The starting design is a 76-residue minibinder with no reliably predicted position on its target, a tail fiber assembly protein from Serratia (possibly just one domain of it). All structures and binding outcomes here are computed, and none comes from an experiment.

Target: MMKLDNLKRYQPEEPPFGENTLYLIDEHGRDWYEAQSKFTKAIKLAIDARGIIRSIATDVSTLFPENLSVVEVDSIPDACNIGGNWLYANGEVKEREPSRDEVIAQAEKLKAKKLSDAAIAIAPLQDAVDLGIATEAEIALLKEWKTYRVALNRVALDDGTGIEWPIFPHDHS

Starting design: QKKDKKYKIKVEDEDGKTVQIFDATYENGKLNLDYKPIDDDGIYKVTIERDGGTNQFTAPSFKEAIAKIKYIILNQ

Here is the predicted structure of the unmutated complex.
């Protein structure tokens, strides 16, 4: 059973495929290109330091395993994917629950996207108001978006569960 | 890497919805990717298919997904 541990960039003293090729070496001094032929199982997995599956390949040469470990298995569950909820440990592939920190980080990313969307929507409406040419519909929509953004900034993310997101203003065409 | 190759690329968003499917070809040292640019951040899942194998990975933007595809193809 072949495993490469935490592959990092390096430059060999005599680069066999030229100086412009990106070379990787694992923690045990094994070169990525030399090691590829040692994989014999149908499926190769690139996993991070927590064992989370980040890439799945049938052809090992298509992996980009910088800062990852590479392992092999004969099969994976049909539902297995690279979405971040699948773990490799000790030859086994298992589904996992995201950690509390990961749930909070996902919520933070969603909040940032919602704030960005609000800023994009607000900018032209605010310009119309500032220029004195806003329609009544534009003034009303601006108030809706600003109300949404205020509520959104007040959303607490410290638990990751039970988050109530404010209702997204919709098109008032 | 000097082999001429043809690849089918599938890009999906975080919810698993297909964003694009396009061809990539590497011929005579020239790489051609037939995609429509997307200037948006988000988690994208990429599947690269060629004769005899597949590879899947994620990227934090469409631009990064394309960069990673190019890297993989050019370093084979």

Mutations are always in the binder, and each trial is made on the incumbent, the best design so far.

Trial 1 is Tyr71→His, in the binder's helix, where no contacts can yet be assigned. The variant's predicted grip on the target neither tightens nor loosens appreciably. Exchanging one aromatic ring for a smaller, more polar one leaves the placement uncertain, and the starting design remains the incumbent.

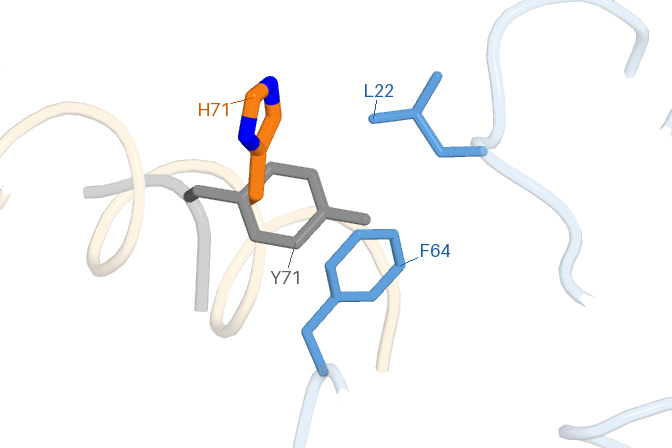
Tyr71→His with target Leu22 and Phe64, showing the old side chain in gray, the new one in orange and target residues in blue. Dashes in these pictures mark polar contacts in a single prediction; the text follows the consensus of the predictions, so the two can differ.

Trial 2 is Asp40→Lys, reversing the charge of a loop residue with no known partner. The modelled interaction is strengthened, and the variant becomes the incumbent. The binder now takes a defined position, with its fifth strand paired against the target strand around Ile56. Lys40 itself lies near target Lys113, a like-charge pairing that does not explain the gain.

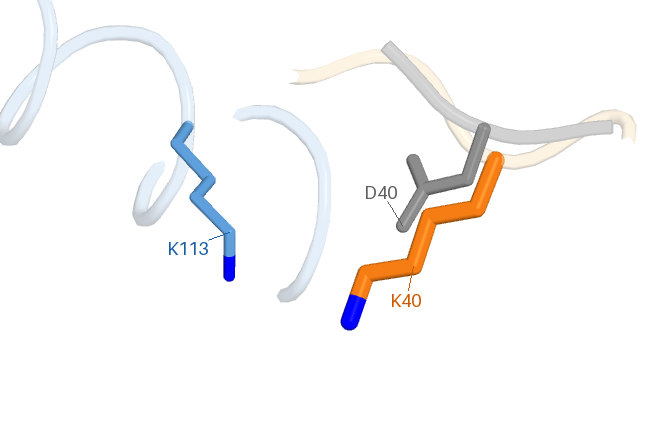
Asp40→Lys with target Lys113.

Trial 3 is Lys40→Tyr + Gly53→Ala + Gln76→Asn. Lys40 sits near target Lys113, Gly53 grazes target Thr58 and Asp59, and the terminal Gln76 hydrogen-bonds to target Ser61, including its backbone. With these mutations present, the predicted hold loosens, and they are dropped. The placement becomes uncertain again. The shorter Asn may fail to reach Ser61, though either other mutation could be responsible.

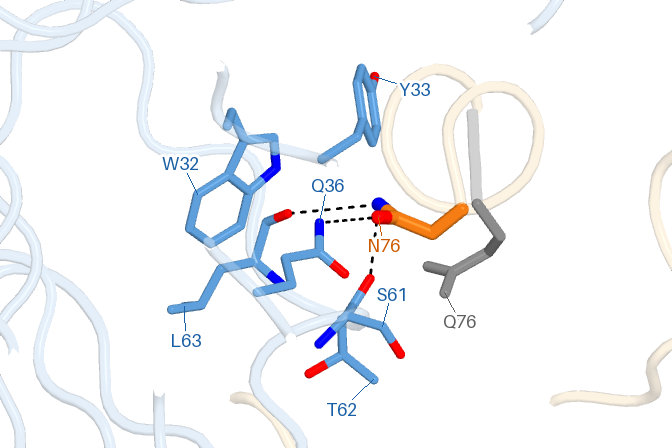
Gln76→Asn with target residues including Ser61, Thr62 and Leu63.

Trial 4 is Gln56→Glu, in the fifth strand, where the backbone hydrogen-bonds to target Ser55 and Ile56. Computed binding comes out about equal to that of the incumbent, which stays. Glu keeps the same bonds, probably because main-chain pairing depends little on whether the side chain ends in an amide or an acid.

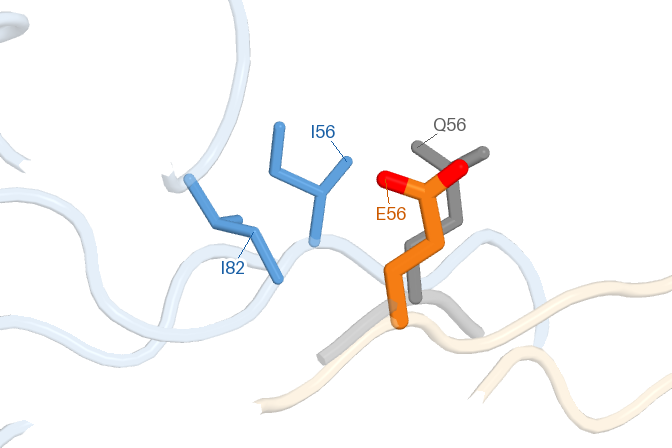
Gln56→Glu with target Ile56 and Ile82.

Trial 5 is Gln1→Ser + Arg50→Asn + Asn55→Asp. Gln1 rests on target Phe17 and Tyr33, while Arg50 forms a salt bridge with target Asp59 and a hydrogen bond with Ser61. Asn55 hydrogen-bonds to target Ser55 and the Thr62 backbone, and lies against Ala57, Thr62 and Leu63. Swapped into the incumbent, the set severely impairs predicted binding and is discarded. No dependable placement remains. Asp lacks the hydrogen-bond donor of Asn, a plausible cause that this combination cannot isolate.

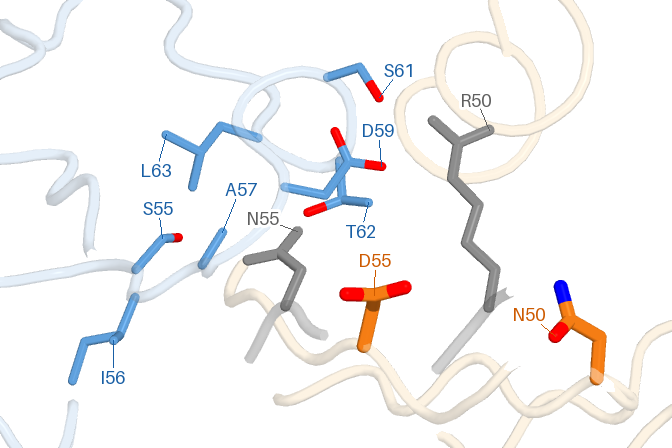
Asn55→Asp and Arg50→Asn with target residues including Ser55, Asp59, Ser61 and Thr62.

Trial 6 is Arg50→Tyr + Phe57→Gln + Ile72→Arg. Arg50 engages target Asp59 and Ser61, Phe57 skims target Arg54, Ser55 and Ile82, and the helical Ile72 presses against target Thr62 and Phe64. The modelled grip loosens sharply, so the incumbent stands. The variant cannot be placed with confidence. Turning two hydrophobic side chains polar may disturb both fold and interface, but the effects are not separable.

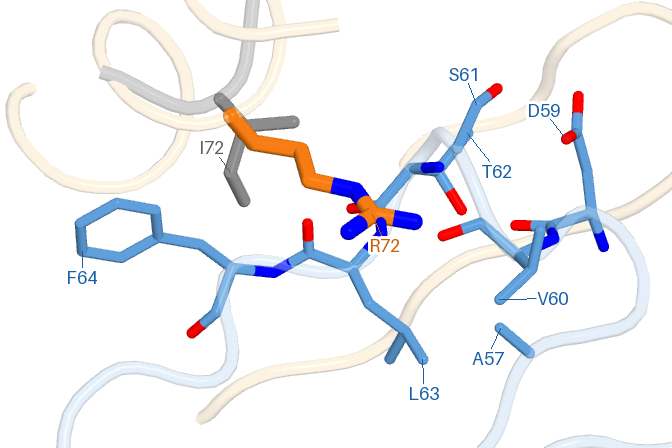
Ile72→Arg, with the variant laid onto the earlier design's pose, beside target residues including Thr62 and Phe64.

Trial 7 is Lys68→Gln, at a helix position with no persistent target contact. The predicted interaction is greatly weakened, and Lys68 stays. The binder loses its defined position, which direct contacts do not explain. The positive charge may matter for the helix or for longer-range attraction.

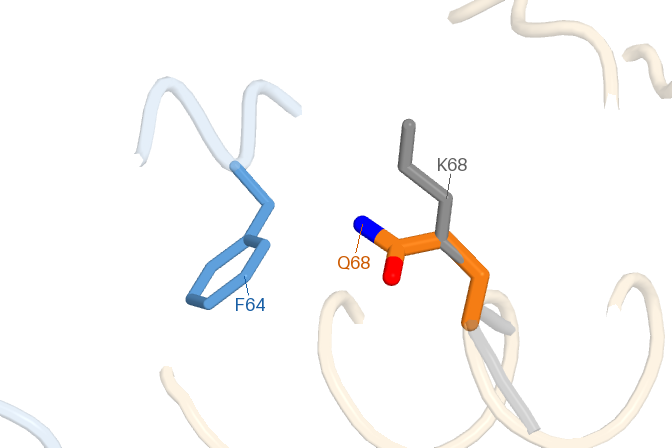
Lys68→Gln, with the variant laid onto the earlier design's pose, beside target Phe64.

Trial 8 is Lys45→Tyr, in the fourth strand, where Lys leans on target Ile82. With Tyr present, the predicted hold tightens, making this the incumbent. Tyr45 covers target Ile82 and Gly83, and binder Gln56 now also meets Ile82, although binder Ile72 loses touch with target Phe64. A broad ring likely covers this nonpolar loop patch better than a flexible, charged chain.

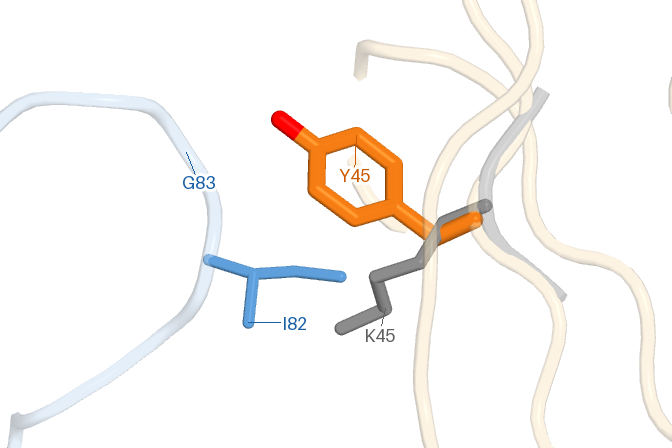
Lys45→Tyr with target Ile82 and Gly83.

Trial 9 is Arg50→Lys + Thr58→Ala + Tyr71→Ile. Arg50 bonds to target Asp59 and Ser61, binder Thr58 rests on target Ile82, and Tyr71 lies against target Leu22 and Phe64. Computed binding comes out far stronger, and all three mutations enter the incumbent. Lys50 retains the salt bridge and hydrogen bond, Ala58 only brushes target Arg54 and Ile82, and Ile71 keeps Phe64 while leaving Leu22. No notable contact is added. Smaller side chains may let the surfaces fit more comfortably, but no single mutation can be credited.

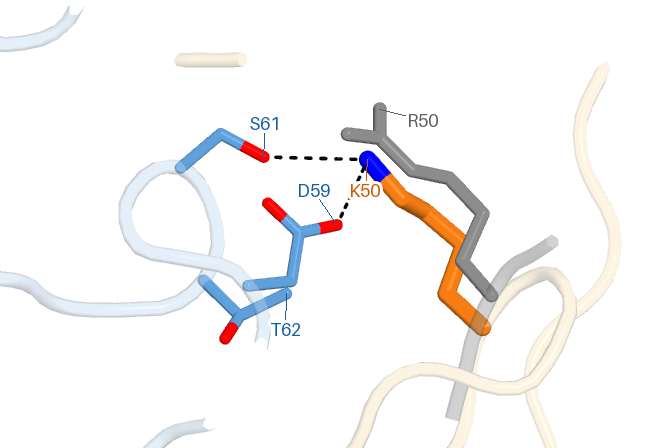
Arg50→Lys with target Asp59, Ser61 and Thr62.

Trial 10 is Ala59→Glu, at a fifth-strand position that has no steady partner on the target. The swap badly impairs predicted binding and is not kept. The placement becomes unreliable. Lost contacts cannot account for this, but a larger, charged side chain may disrupt the binder's own packing.

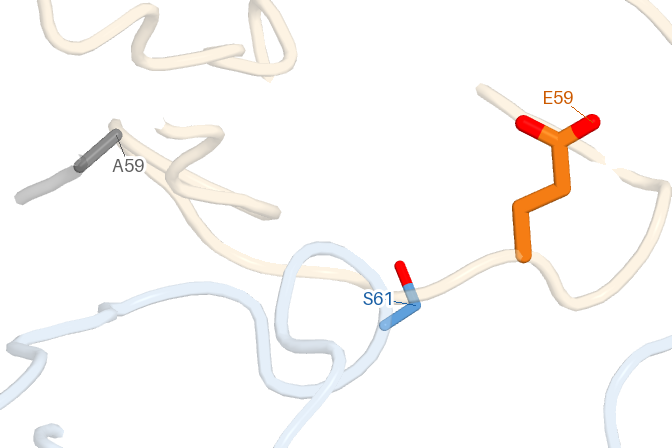
Ala59→Glu, with the variant laid onto the earlier design's pose, beside target Ser61.

Trial 11 is Phe57→Lys, replacing a ring that only lightly touches target Arg54, Ser55 and Ile82. The modelled grip loosens greatly, and Phe57 stays. Lys57 makes no lasting target contact. The cost seems too large for such marginal contacts, suggesting that the ring supports the binder's pairing strand.

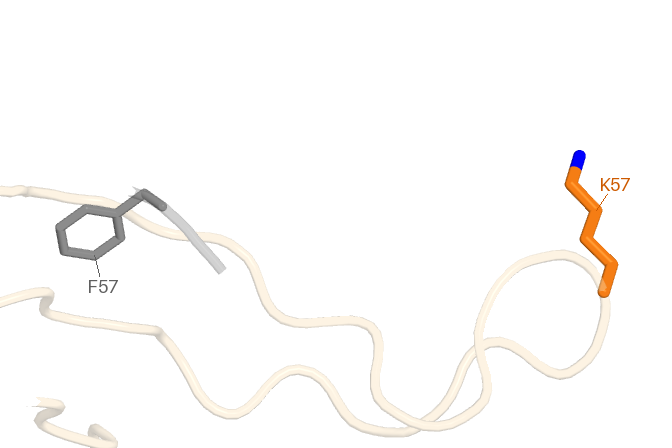
Phe57→Lys, with the old binder laid onto the new pose and no target residue close enough to be drawn.

Trial 12 is Glu14→Asn + Asp41→Asn + Asn55→Leu. The loop residues Glu14 and Asp41 both lie by target Lys113, the first in a salt bridge and the second just within reach. Asn55 hydrogen-bonds to target Ser55 and Thr62 and rests on Ala57. The predicted interaction is much weakened, leaving the incumbent unchanged. The variant has no settled position. Neutralizing the acids or giving up the amide's hydrogen bonds could each be the cause.

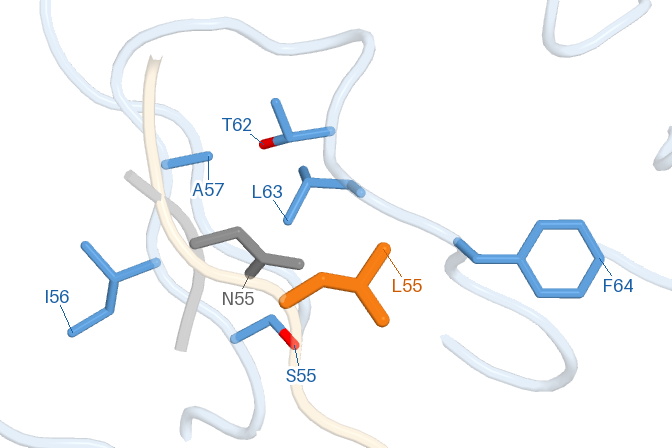
Asn55→Leu with target residues including Ser55, Ala57 and Thr62.

Trial 13 is Tyr44→Phe + Tyr45→Lys + Asn55→Glu. Tyr44 has no regular target contact, Tyr45 covers target Ile82, and Asn55 links target Ser55 and Thr62. With this set, the computed hold loosens drastically, and it is rejected. The placement is again uncertain. Undoing the favorable Tyr45 probably contributes, though its share cannot be separated here.

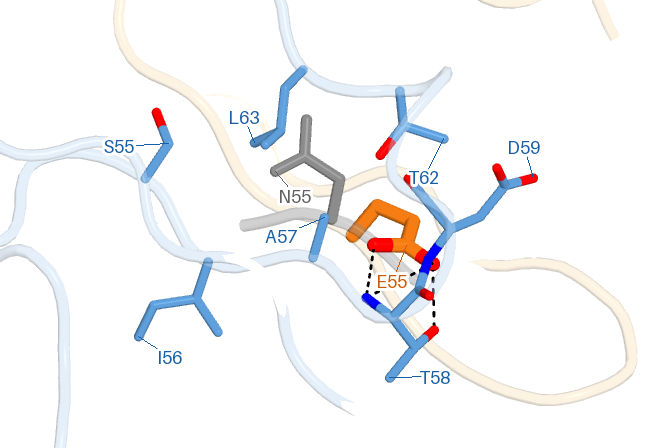
Asn55→Glu with target residues including Ser55, Ala57, Asp59 and Thr62.

Trial 14 is Asn55→Glu alone, replacing the amide that sits against target Ala57 and bonds to Ser55 and the Thr62 backbone. Predicted binding comes out far weaker, so Asn55 stays. This mutation by itself is enough to unsettle the complex. The site seems to need a short, neutral group that can both donate and accept hydrogen bonds, which also fits the losing combinations containing Asp or Leu.

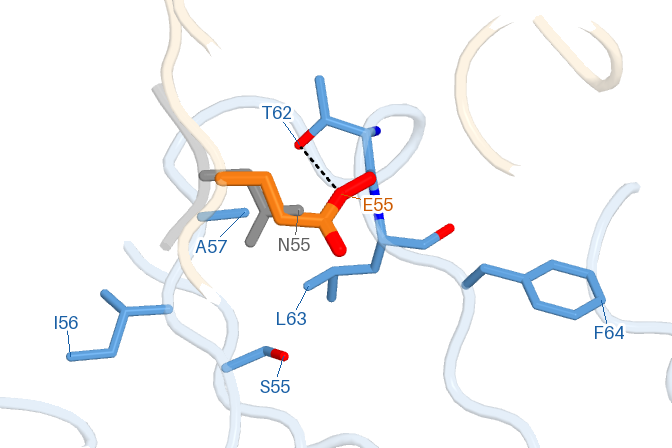
Asn55→Glu with target residues including Ser55, Ala57, Thr62 and Phe64.

Trial 15 is Lys50→Glu, reversing the charge that pairs with target Asp59 and replacing a hydrogen-bond partner of Ser61. The swap barely alters predicted binding, and the incumbent keeps Lys50. Glu50 sits near the like-charged Asp59 and rests on target Thr62. Elsewhere, binder Lys68 gains a hydrogen bond to the target Phe64 backbone and binder Asn75 settles against Phe64, while Gln56 leaves target Ile82. Either the salt bridge contributes little or the new helix contacts compensate.

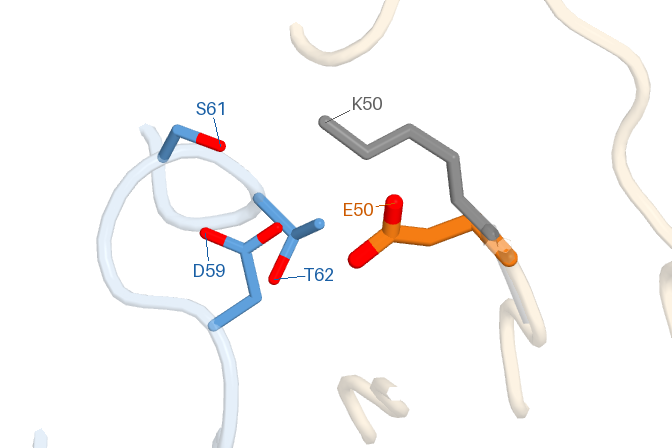
Lys50→Glu with target Asp59, Ser61 and Thr62.

Trial 16 is Lys40→Phe + Gly53→Arg + Ile71→Val. Lys40 neighbors target Lys113, Gly53 grazes target Thr58 and Asp59, and Ile71 rests on target Phe64. The modelled grip loosens greatly, and the set is dropped. Phe40 finds no steady partner, and Val71 touches target Leu22 and Phe64. Arg53 forms a salt bridge with Asp59, while binder Lys50 loses its bonds to Asp59 and Ser61. Since trial 15 tolerated that loss, the contacts give no clear explanation. Both losing sets that replace Lys40 also replace Gly53, so either position could matter.

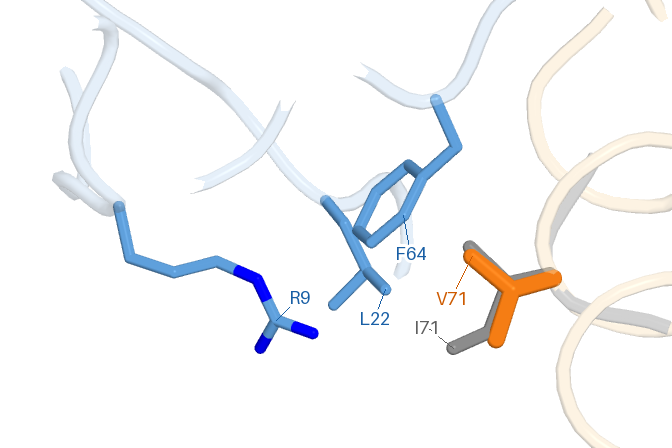
Ile71→Val with target Arg9, Leu22 and Phe64.

Trial 17 is Lys50→Tyr + Thr54→Asp + Phe57→Leu. Lys50 bonds to target Asp59 and Ser61, Thr54 pairs through its backbone with target Thr58, and Phe57 skims target Arg54, Ser55 and Ile82. The predicted interaction is greatly weakened, and the incumbent stands. Tyr50 hydrogen-bonds to Asp59 and lies against it and target Thr62, while Asp54 and Leu57 keep their predecessors' contacts. The cost may therefore be internal, since Asp is a poor strand former and Leu lacks the ring, but neither is tested alone.

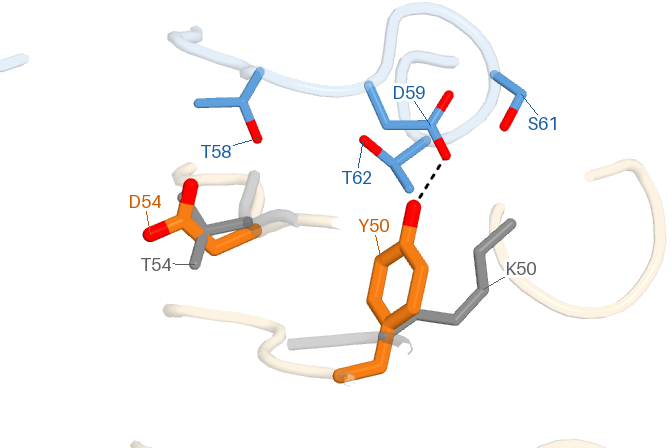
Thr54→Asp and Lys50→Tyr with target Thr58, Asp59, Ser61 and Thr62.

The best design is the one from trial 9, carrying Asp40→Lys + Lys45→Tyr + Arg50→Lys + Thr58→Ala + Tyr71→Ile. Its interface is confidently modelled, and its predicted binding is far better than at the start.

Final design: QKKDKKYKIKVEDEDGKTVQIFDATYENGKLNLDYKPIDKDGIYYVTIEKDGGTNQFAAPSFKEAIAKIKIIILNQ

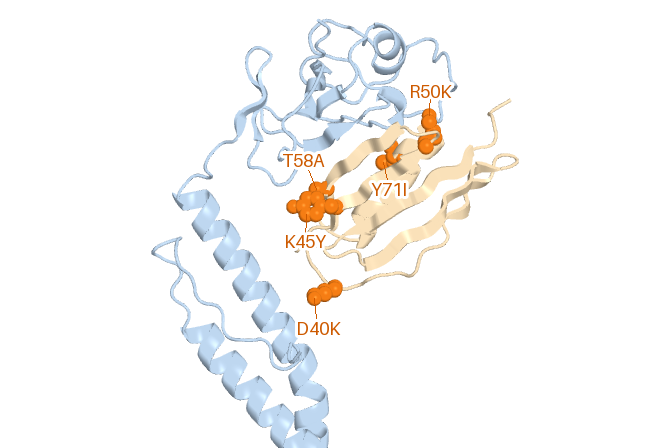
The whole final complex, with the target pale blue, the binder pale orange and side chains that differ from the start as orange spheres.

For this target, the predictions favor a binder strand that pairs with target Ser55, Ile56 and Thr58 through the backbones of positions 54 and 56. Between them belongs Asn55, whose small amide links target Ser55 and Thr62. On the flanks, they favor aromatic Tyr45 over target Ile82, and a helix that sets hydrophobic Ile71 and Ile72 against target Phe64 and Thr62. Polar contacts complete the modelled interface, with binder Asn75 at the backbone of target Leu22, Gln76 at target Ser61 and Glu14 at target Lys113, although none is tested alone. Binder Lys50 suits target Asp59, but Glu is tolerated there, as it is at position 56.

The predictions also favor keeping binder Lys40, Phe57, Ala59 and Lys68, whose value is not evident from their target contacts. The clearest things to avoid in the binder are Glu at 55 or 59, Lys at 57, Gln at 68, and a return to Asp at 40 or Lys at 45.